The target was the urease accessory protein UreE from Bacillota.

Target sequence: MILCEKILGSMADPAFADCQADYVEIEWHEAYKRLHQKTTGSGLEIGIRLDTDILTRGLREGDILWQDDNWVIAVTIPPCEAIVIDVDAAHPDMVAKVCYELGNKHAALLWGETEMQFVTPYNEPTLQLLNKLHGVTACKKLVKFNFDKSISSTVSSHTH

Starting nanobody (VHH), numbered sequentially along the chain: QVQLVESGGGLVQPGGSLRLSCVASGFTISDEYMNWFRQAPGKEREFVAGVYRFGNTPYYADSVKGRFTVSRDDAKNTVYLQMNSLKPEDTGVYYCKRKGWIGEPNLWGQGTQVTVSS

Modelled complex:
């Protein structure tokens, strides 16, 4: 079993541009954990044991956990199902309503592209509730979460 | 058949612009790290720009940051390299590349010539 104890670099680094890759899939909600036991896309069993820095940094797409000759093991965080929420600029008061309703559900909430757009993990009852709100349009979409845009003070403030 | 075909190269004066295209067939580019490399005469092939798998997040060599823009159009299965403010040192053959999985070789295009001279 390969043991990965630190992030060696990124697939974005020119030093790794010419290597082959094996991927380990990390789901968005696991990205801030220190300990993982995973099987790579090629079938290798790996252990991941990272320092406490990961609790704030998080694992990111393209993080390199292992290198051997001309190949690497890299983290992949696939897009996940989310609700993208648009509040009509003519109804800015509905921003507070959206945030209140999602806060009541203890849902993770992130800024979208603008101050009038939000992102939350997909949940069909939540999608239906949001689409009943005047001036609010919500749609299901595959997205890559950007946790630097989290509205909560911590990324994993709820564990349910 | 899996292949990459580059186009859009040519002769351009310093300060000019070119847009390179790389059309992929036999696979879906959205699932792959897609890179541009270049090779000047007598030199080793060097990395220029790339785009992460899933979406359009780019990354660049320091020598081209701010001048070049890489993107992909998943609907056309095509990767682009917009090259602005071209310099003579940008001269070379530009290659599109798909990063290989372990046990599979990297896939390279045939290349397209870019020449920047007065």
């Amino acid at each position: 079993m390969i043991l990965c104890e630190k992030i060696l670099g990124s697939m974005a680094d020119p030093a790794f541009a010419d290597c082959q890759a094996d991927y380990v899939e990390i789901e968005w909600h696991e990205a801030y954990k220190r300990l993982h036991q995973k099987t790579t896309g090629s079938g290798l069993e790996i252990g991941i044991r990272l320092d406490t820095d990961i609790l704030t940094r998080g694992l990111r797409e393209g993080d390199i956990l292992w290198q051997d000759d001309n190949w690497v093991i890299a983290v992949t965080i696939p897009p996940c199902e989310a609700i993208v929420i648009d509040v009509d600029a003519a109804h800015p008061d509905m921003v507070a309503k959206v945030c209140y309703e999602l806060g009541n559900k203890h849902a993770a909430l992130l800024w979208g592209e603008t101050e009038m757009q939000f992102v939350t993990p997909y949940n069909e009852p939540t999608l239906q509730l949001l689409n009943k709100l005047h001036g609010v349009t919500a749609c299901k979409k595959l997205v890559k979460f950007n946790f630097d845009k989290s509205i909560s003070s911590t990324v994993s403030s709820h564990t349910h | 058949q899996v292949q990459l075909v580059e186009s859009g190269g040519g002769l351009v004066q310093p300060g000019g612009s070119l847009r390179l295209s790389c059309v992929a067939s036999g696979f879906t580019i959205s699932d792959e790290y897609m890179n541009w490399f270049r090779q000047a005469p007598g030199k080793e092939r060097e990395f220029v720009a790339g785009v992460y798998r899933f979406g359009n997040t780019p990354y660049y060599a320091d020598s081209v940051k701010g001048r070049f823009t890489v993107s992909r159009d998943d609907a056309k299965n095509t990767v682009y390299l917009q090259m602005n403010s071209l310099k003579p040192e940008d001269t070379g053959v530009y290659y599109c590349k798909r990063k290989g999985w372990i046990g599979e070789p990297n896939l390279w295009g045939q290349g397209t010539q870019v020449t920047v001279s007065s």

All structures and binding effects described here were computed rather than measured, and they may be mistaken.

## Design 1: positions 52, 53, 54 and 59

Four edits were made in the binder's CDR2: serine in place of Tyr52, leucine in place of both Arg53 and Phe54, and lysine in place of Tyr59. Computed binding fell sharply relative to the starting design, which remained the current lead.

Both tyrosines had rested against target Ala12, with Tyr52 also reaching Glu61. Arg53 had lain against target Tyr23 and hydrogen-bonded to Thr76, while Phe54 had covered Pro78, Pro79 and Lys144. The variant could not be placed reliably on the target. Removing three aromatic rings at once plausibly cost too much packing surface, but no single edit could be blamed.

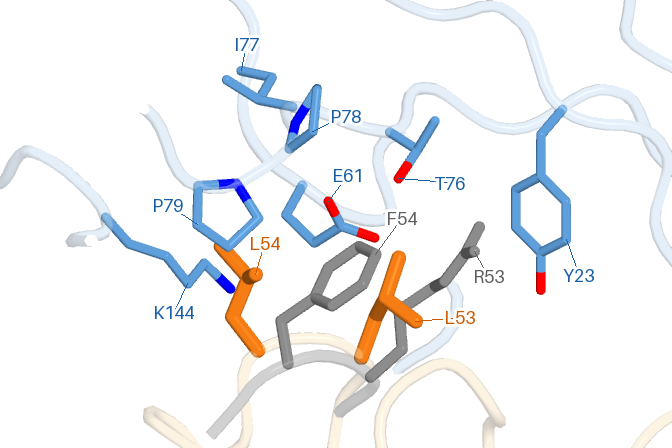
Leucine in place of Arg53 and Phe54, laid onto the earlier pose near target Tyr23, Thr76, Pro78 and Pro79, with old side chains gray, new ones orange and target residues blue. Only one of the repeated predictions is pictured each time, with dashes for its possible hydrogen bonds; the text goes by what most predictions agree on, which may be fewer bonds.

## Design 2: position 101

Arginine in place of Trp101, in CDR3, was predicted to improve binding, and this design became the current lead.

Arginine lay against target Tyr23, as tryptophan had. Elsewhere, binder Tyr59 gained contact with target Met11, and binder Tyr33 lost its hydrogen bond to Glu61. These shifts did not clearly explain the gain, although arginine's flat, charged tip can pair favorably with an aromatic ring while tolerating water.

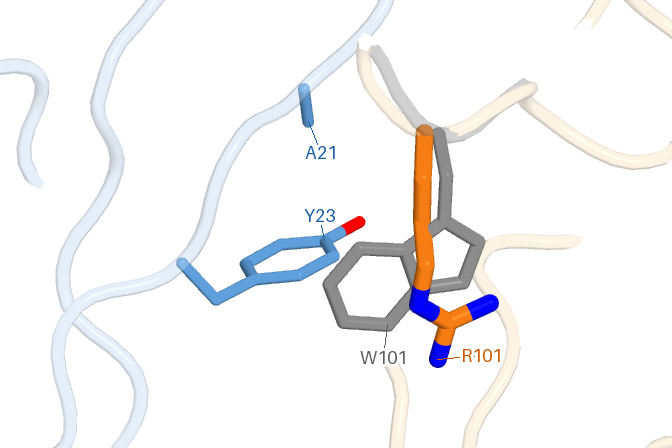
Arginine in place of Trp101, beside target Ala21 and Tyr23.

## Design 3: positions 59 and 100

This design carried asparagine in place of Tyr59 in CDR2 and isoleucine in place of Gly100 in CDR3. It underperformed the current lead in silico by a wide margin and was dropped.

Tyr59 had covered target Met11 and Ala12, and the backbone of Gly100 had hydrogen-bonded to that of target Ala21. No dependable binding arrangement emerged for the variant. A small polar amide may have suited the nonpolar patch poorly, or a branched side chain may have disrupted the close backbone pairing.

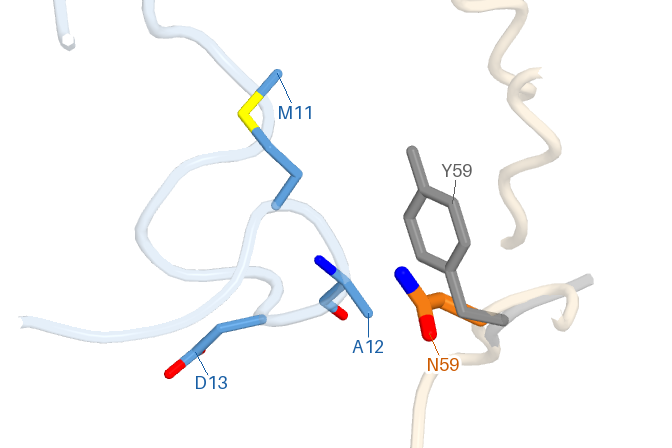
Asparagine in place of Tyr59, laid onto the earlier pose near target Met11, Ala12 and Asp13.

## Design 4: positions 57 and 102

With isoleucine in place of Thr57 in CDR2 and valine in place of Ile102 in CDR3, computed binding stayed about level. Neither edit was retained.

Thr57 had made no lasting contact, whereas isoleucine reached target Lys144 and Asn146. Valine preserved the backbone hydrogen bond from position 102 to target Ala21, along with the packing against Asp22 and Trp71. Binder Tyr59 lost contact with target Met11, which may have offset the added surface.

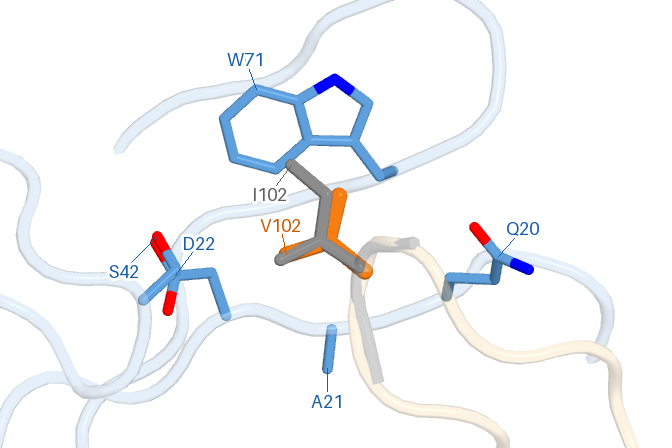
Valine in place of Ile102, near target Ala21, Asp22 and Trp71.

## Design 5: position 102

Valine in place of Ile102, made alone, performed much like the current lead in silico and was not kept.

The contacts with target Ala21, Asp22 and Trp71 all persisted. Both side chains are branched next to the backbone and suit an extended chain, so isoleucine's extra carbon appeared dispensable. By comparison with design 4, Ile57 had also added little on that background.

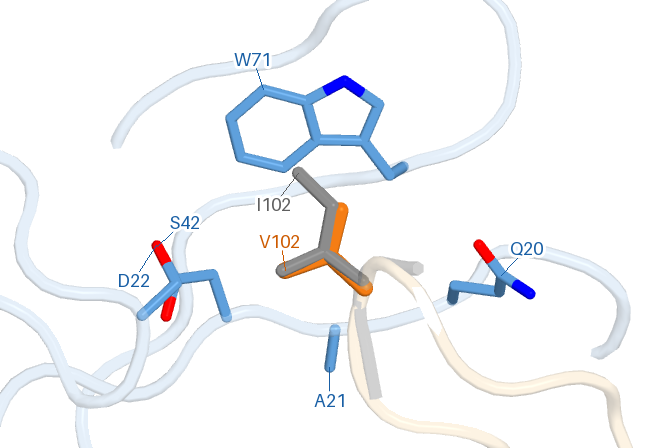
Valine in place of Ile102, with target Gln20, Ala21, Asp22 and Trp71.

## Design 6: position 52

Histidine in place of Tyr52, in CDR2, was predicted to impair binding severely, so the current lead stood.

Tyrosine had packed against target Ala12 and Glu61, but histidine only grazed them. Binder Tyr33 recovered its hydrogen bond to Glu61 without rescuing the design. The shorter, more polar ring probably filled this site poorly, and the loss of Tyr52 may likewise have contributed in design 1.

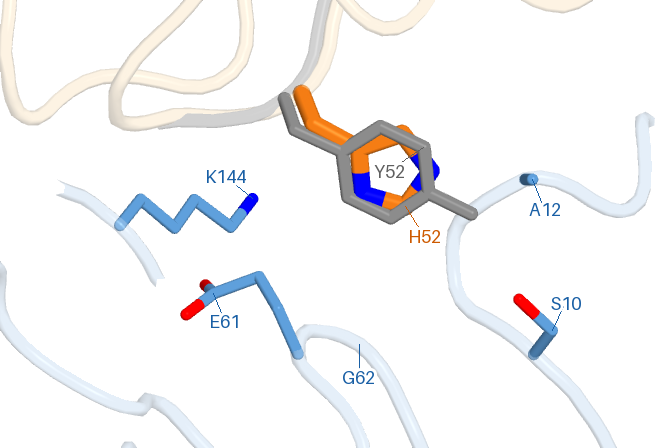
Histidine in place of Tyr52, near target Ala12, Glu61 and Gly62.

## Design 7: positions 53, 54, 57 and 99

The edits were methionine in place of Arg53, glutamine in place of Phe54 and isoleucine in place of Thr57, all in CDR2, plus isoleucine in place of Lys99 in CDR3. Computed binding went up, and all four passed into the current lead.

Met53 kept arginine's packing against target Tyr23 and Thr76, a role suited to a long, flexible chain. It also took over a backbone hydrogen bond to Lys144 previously made by Phe54. Gln54 retained only Pro79 among phenylalanine's partners, while Ile57 reached Lys144 and Asn146. Ile99 stayed against target Met11 but gave up lysine's hydrogen bonds to the backbone of Phe16, Ala17 and Cys19. Binder Tyr33 regained its bond to Glu61, and Tyr59 lost Met11.

Burying a lysine carries a cost in lost hydration, so a nonpolar replacement may have helped despite the missing bonds. The gain could not be assigned to any one edit.

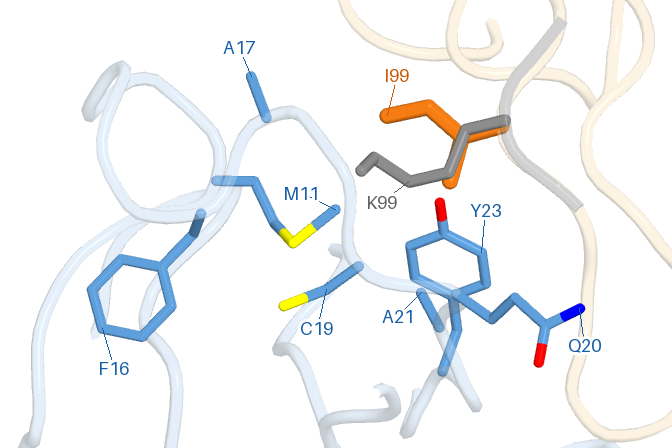
Isoleucine in place of Lys99, near target Met11, Phe16, Ala17 and Cys19.

## Design 8: position 55

Threonine in place of Gly55, in CDR2, sent computed binding steeply down and was discarded.

Glycine had only brushed target Lys144, yet the variant had no well-defined position on the target. Lost contact was therefore an unlikely cause. Glycine permits backbone angles that threonine resists, and the edit may have distorted the loop or crowded the target.

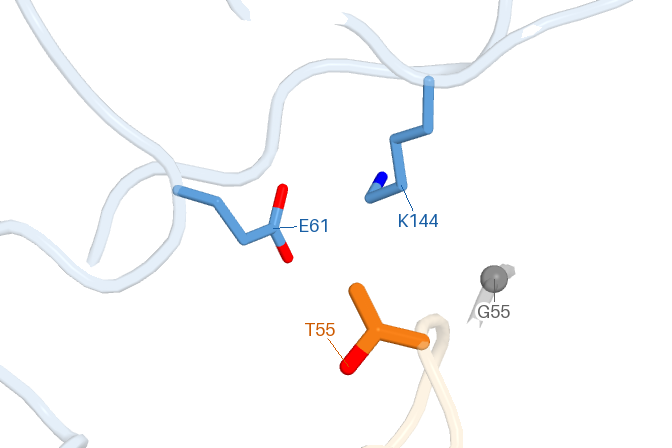
Threonine in place of Gly55, near target Glu61 and Lys144.

## Design 9: positions 33, 52, 101 and 106

This design combined lysine in place of Tyr33 in CDR1, leucine in place of Tyr52 in CDR2, and proline in place of Arg101 and arginine in place of Asn106 in CDR3. It strongly underperformed in silico, leaving the current lead unchanged.

Tyr33 had packed against target Met11, Tyr23 and Glu61 and hydrogen-bonded to Glu61 and the Gly62 backbone. Lysine instead turned toward Met11, Phe16 and Ala17, bonding to their backbone. Leu52 added Met11 and Ala12 to its Glu61 contact. Pro101 stayed on Tyr23 and gained a backbone hydrogen bond to Gln20. Arg106 kept the bond to the Asp18 backbone and added packing and a salt bridge there.

Elsewhere, binder Asn35 and Gln54 gained contacts, but Phe37 lost target Ala17, and Met53 and Ile57 lost Lys144. The many new contacts did not account for the decline. One possible cost was the return of a lysine to the site that Lys99 had vacated.

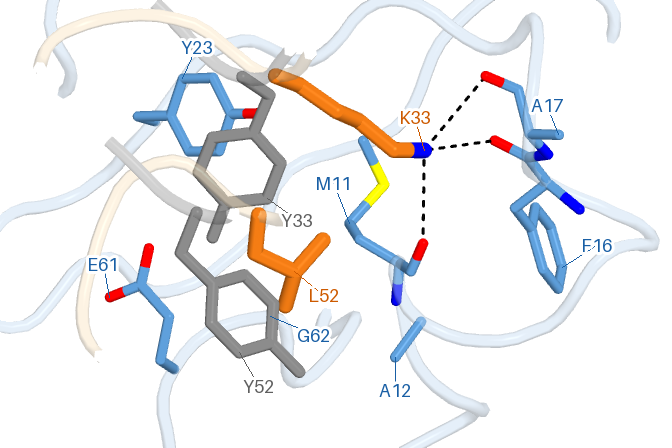
Lysine in place of Tyr33 and leucine in place of Tyr52, near target Met11, Ala17, Tyr23 and Glu61.

## Design 10: position 102

Valine in place of Ile102, now on the background of design 7, was predicted to leave binding essentially unchanged. The current lead kept isoleucine.

Valine again paired with the target Ala21 backbone and lay against Asp22 and Trp71. Binder Asn35 gained a hydrogen bond to the Ala17 backbone, with no evident benefit.

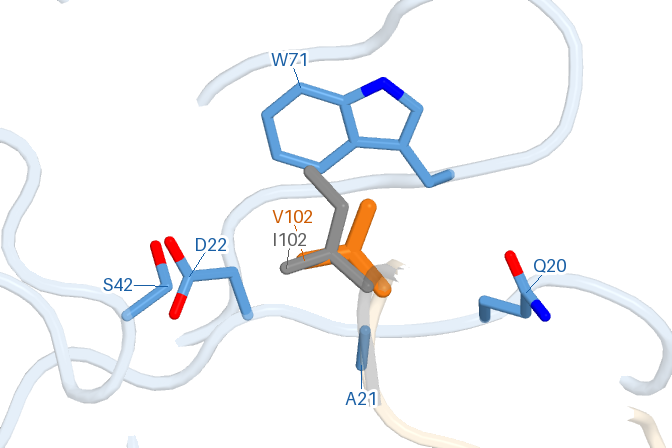
Valine in place of Ile102, beside target Asp22, Ser42 and Trp71.

## Design 11: positions 57 and 102

Aspartate in place of Ile57, together with valine in place of Ile102, was predicted to impair binding. The pair was not carried forward.

Val102 held its usual contacts and had been neutral in design 10, which pointed to Asp57. Aspartate touched and hydrogen-bonded to target Asn146 but lost isoleucine's packing against Lys144, forming no salt bridge in return. Binder Met53 also lost target Thr76, while Asn35 bonded to Ala17. Because even the non-contacting threonine had been tolerated, the penalty may have come from partly burying an unpaired charge.

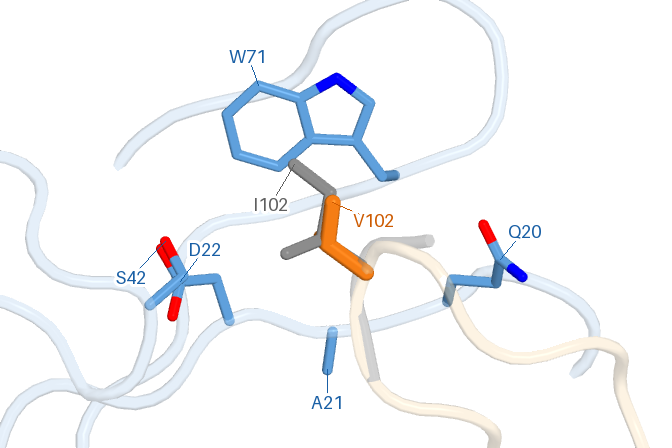
Valine in place of Ile102, shown with target Ala21, Asp22 and Trp71.

## Design 12: positions 101 and 102

Glycine in place of Arg101 and alanine in place of Ile102 lowered computed binding greatly, and the current lead was retained.

The original residues had covered target Tyr23, Asp22 and Trp71 and paired with the Ala21 backbone. The variant's placement was uncertain. Trimming both side chains probably removed packing and loosened this stretch of CDR3, though their separate effects were unknown.

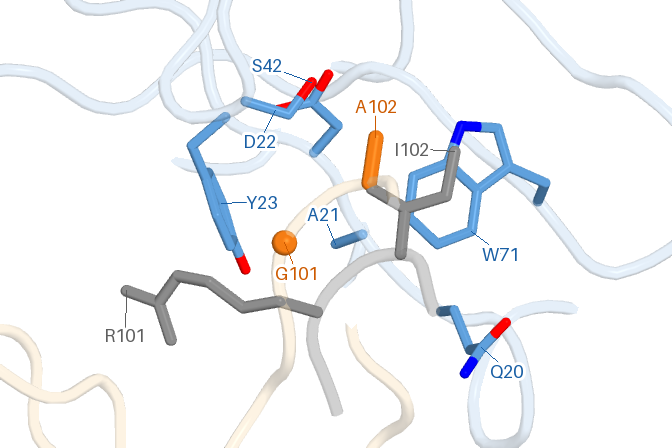
Glycine in place of Arg101 and alanine in place of Ile102, near target Ala21, Asp22, Tyr23 and Trp71.

## Design 13: positions 29 and 102

With valine in place of both Ile29 in CDR1 and Ile102, the design roughly matched the current lead in silico and was set aside.

Neither residue at position 29 engaged the target consistently, and Val102 preserved the contacts of isoleucine. Binder Asn35 and Lys97 gained contacts with target Ala17 and Asp18, respectively, while Met53 lost Thr76 and Asn106 lost its bond to Asp18. These small shifts had no apparent net effect.

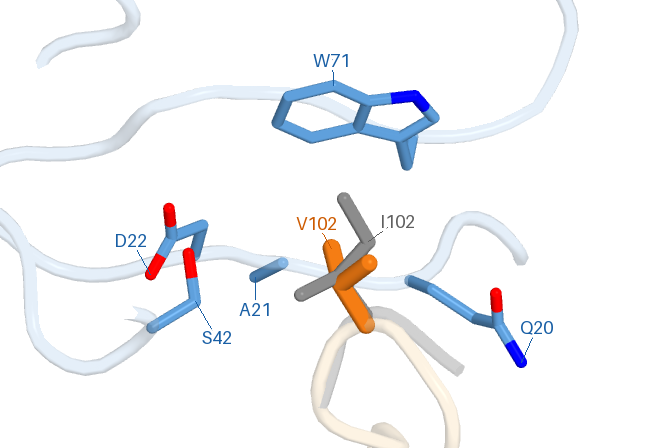
Valine in place of Ile102, among target Gln20, Ala21, Asp22 and Trp71.

## Design 14: position 35

Glycine in place of Asn35, in CDR1, was predicted to impair binding heavily and was not adopted.

Asn35 had only lightly touched target Ala17 in the current lead, although it bonded to that residue's backbone in several related designs. The glycine variant yielded no reliable complex. Removing the side chain may have left a cavity or weakened the binder strand beneath the target loop.

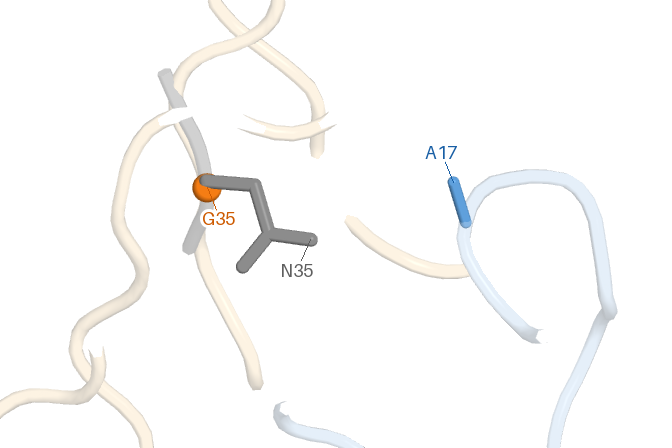
Glycine in place of Asn35, near target Ala17.

## Design 15: positions 32 and 33

The CDR1 edits were tyrosine in place of Glu32 and asparagine in place of Tyr33. The design outperformed the current lead in silico and replaced it.

Position 32 made no sustained contact before or after. Asn33 only skimmed target Met11 and Tyr23, giving up tyrosine's packing and its bonds to Glu61 and Gly62. Binder Tyr52 gained a hydrogen bond to the Glu61 backbone, Asn35 bonded to the Ala17 backbone, and Phe37 reached Asp18. Binder Lys97 and Asn106 lost bonds to the backbone of Ala17 and Asp18, respectively, and Ile99 lost Met11.

The contacts alone did not explain the gain, and neither edit was tested separately. A smaller residue at position 33 may have let its neighbors settle, or removing Glu32 may have eased repulsion from acidic target residues.

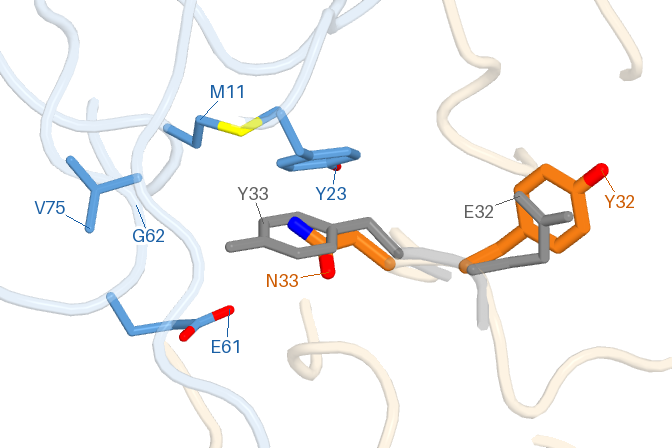
Tyrosine in place of Glu32 and asparagine in place of Tyr33, near target Met11, Tyr23 and Glu61.

## The final design and the target's preferences

Design 15 was the best overall, with a confidently modelled interface and far better computed binding than the start. It carried the edits from designs 2, 7 and 15: Tyr32, Asn33, Met53, Gln54, Ile57, Ile99 and Arg101.

Final sequence: QVQLVESGGGLVQPGGSLRLSCVASGFTISDYNMNWFRQAPGKEREFVAGVYMQGNIPYYADSVKGRFTVSRDDAKNTVYLQMNSLKPEDTGVYYCKRIGRIGEPNLWGQGTQVTVSS

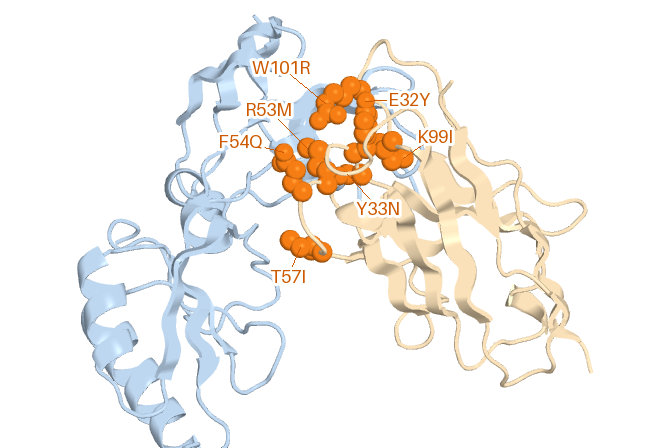
The final complex, with the target pale blue, the binder pale orange and the side chains that differ from the start as orange spheres.

The predictions favored a CDR3 that paired its backbone with target Gln20 and Ala21 through Gly100, Ile102 and Glu104. Arginine was preferred to tryptophan at position 101, against target Tyr23, and either isoleucine or valine served at 102, against Asp22 and Trp71. The target loop from Pro14 to Asp18 was held by the framework aromatics Phe37, Phe47 and Trp108, by Asn35, and by a salt bridge from Lys97 to Asp18.

In CDR2, the predictions favored tyrosine at 52 beside target Glu61, glycine at 55 and an uncharged residue at 57 near Lys144 and Asn146. Met53 covered target Tyr23 and Thr76, Gln54 met Pro79, and Tyr59 lay on Ala12, although none of these was tested alone.

The clearest edits to avoid were histidine at 52, threonine at 55, glycine at 35 and aspartate at 57. Trimming positions 101 and 102 together was also disfavored, as were the combinations that replaced Tyr59 or Gly100. Added contacts were no guarantee of better computed binding, and lightly contacting residues were not always safe to change.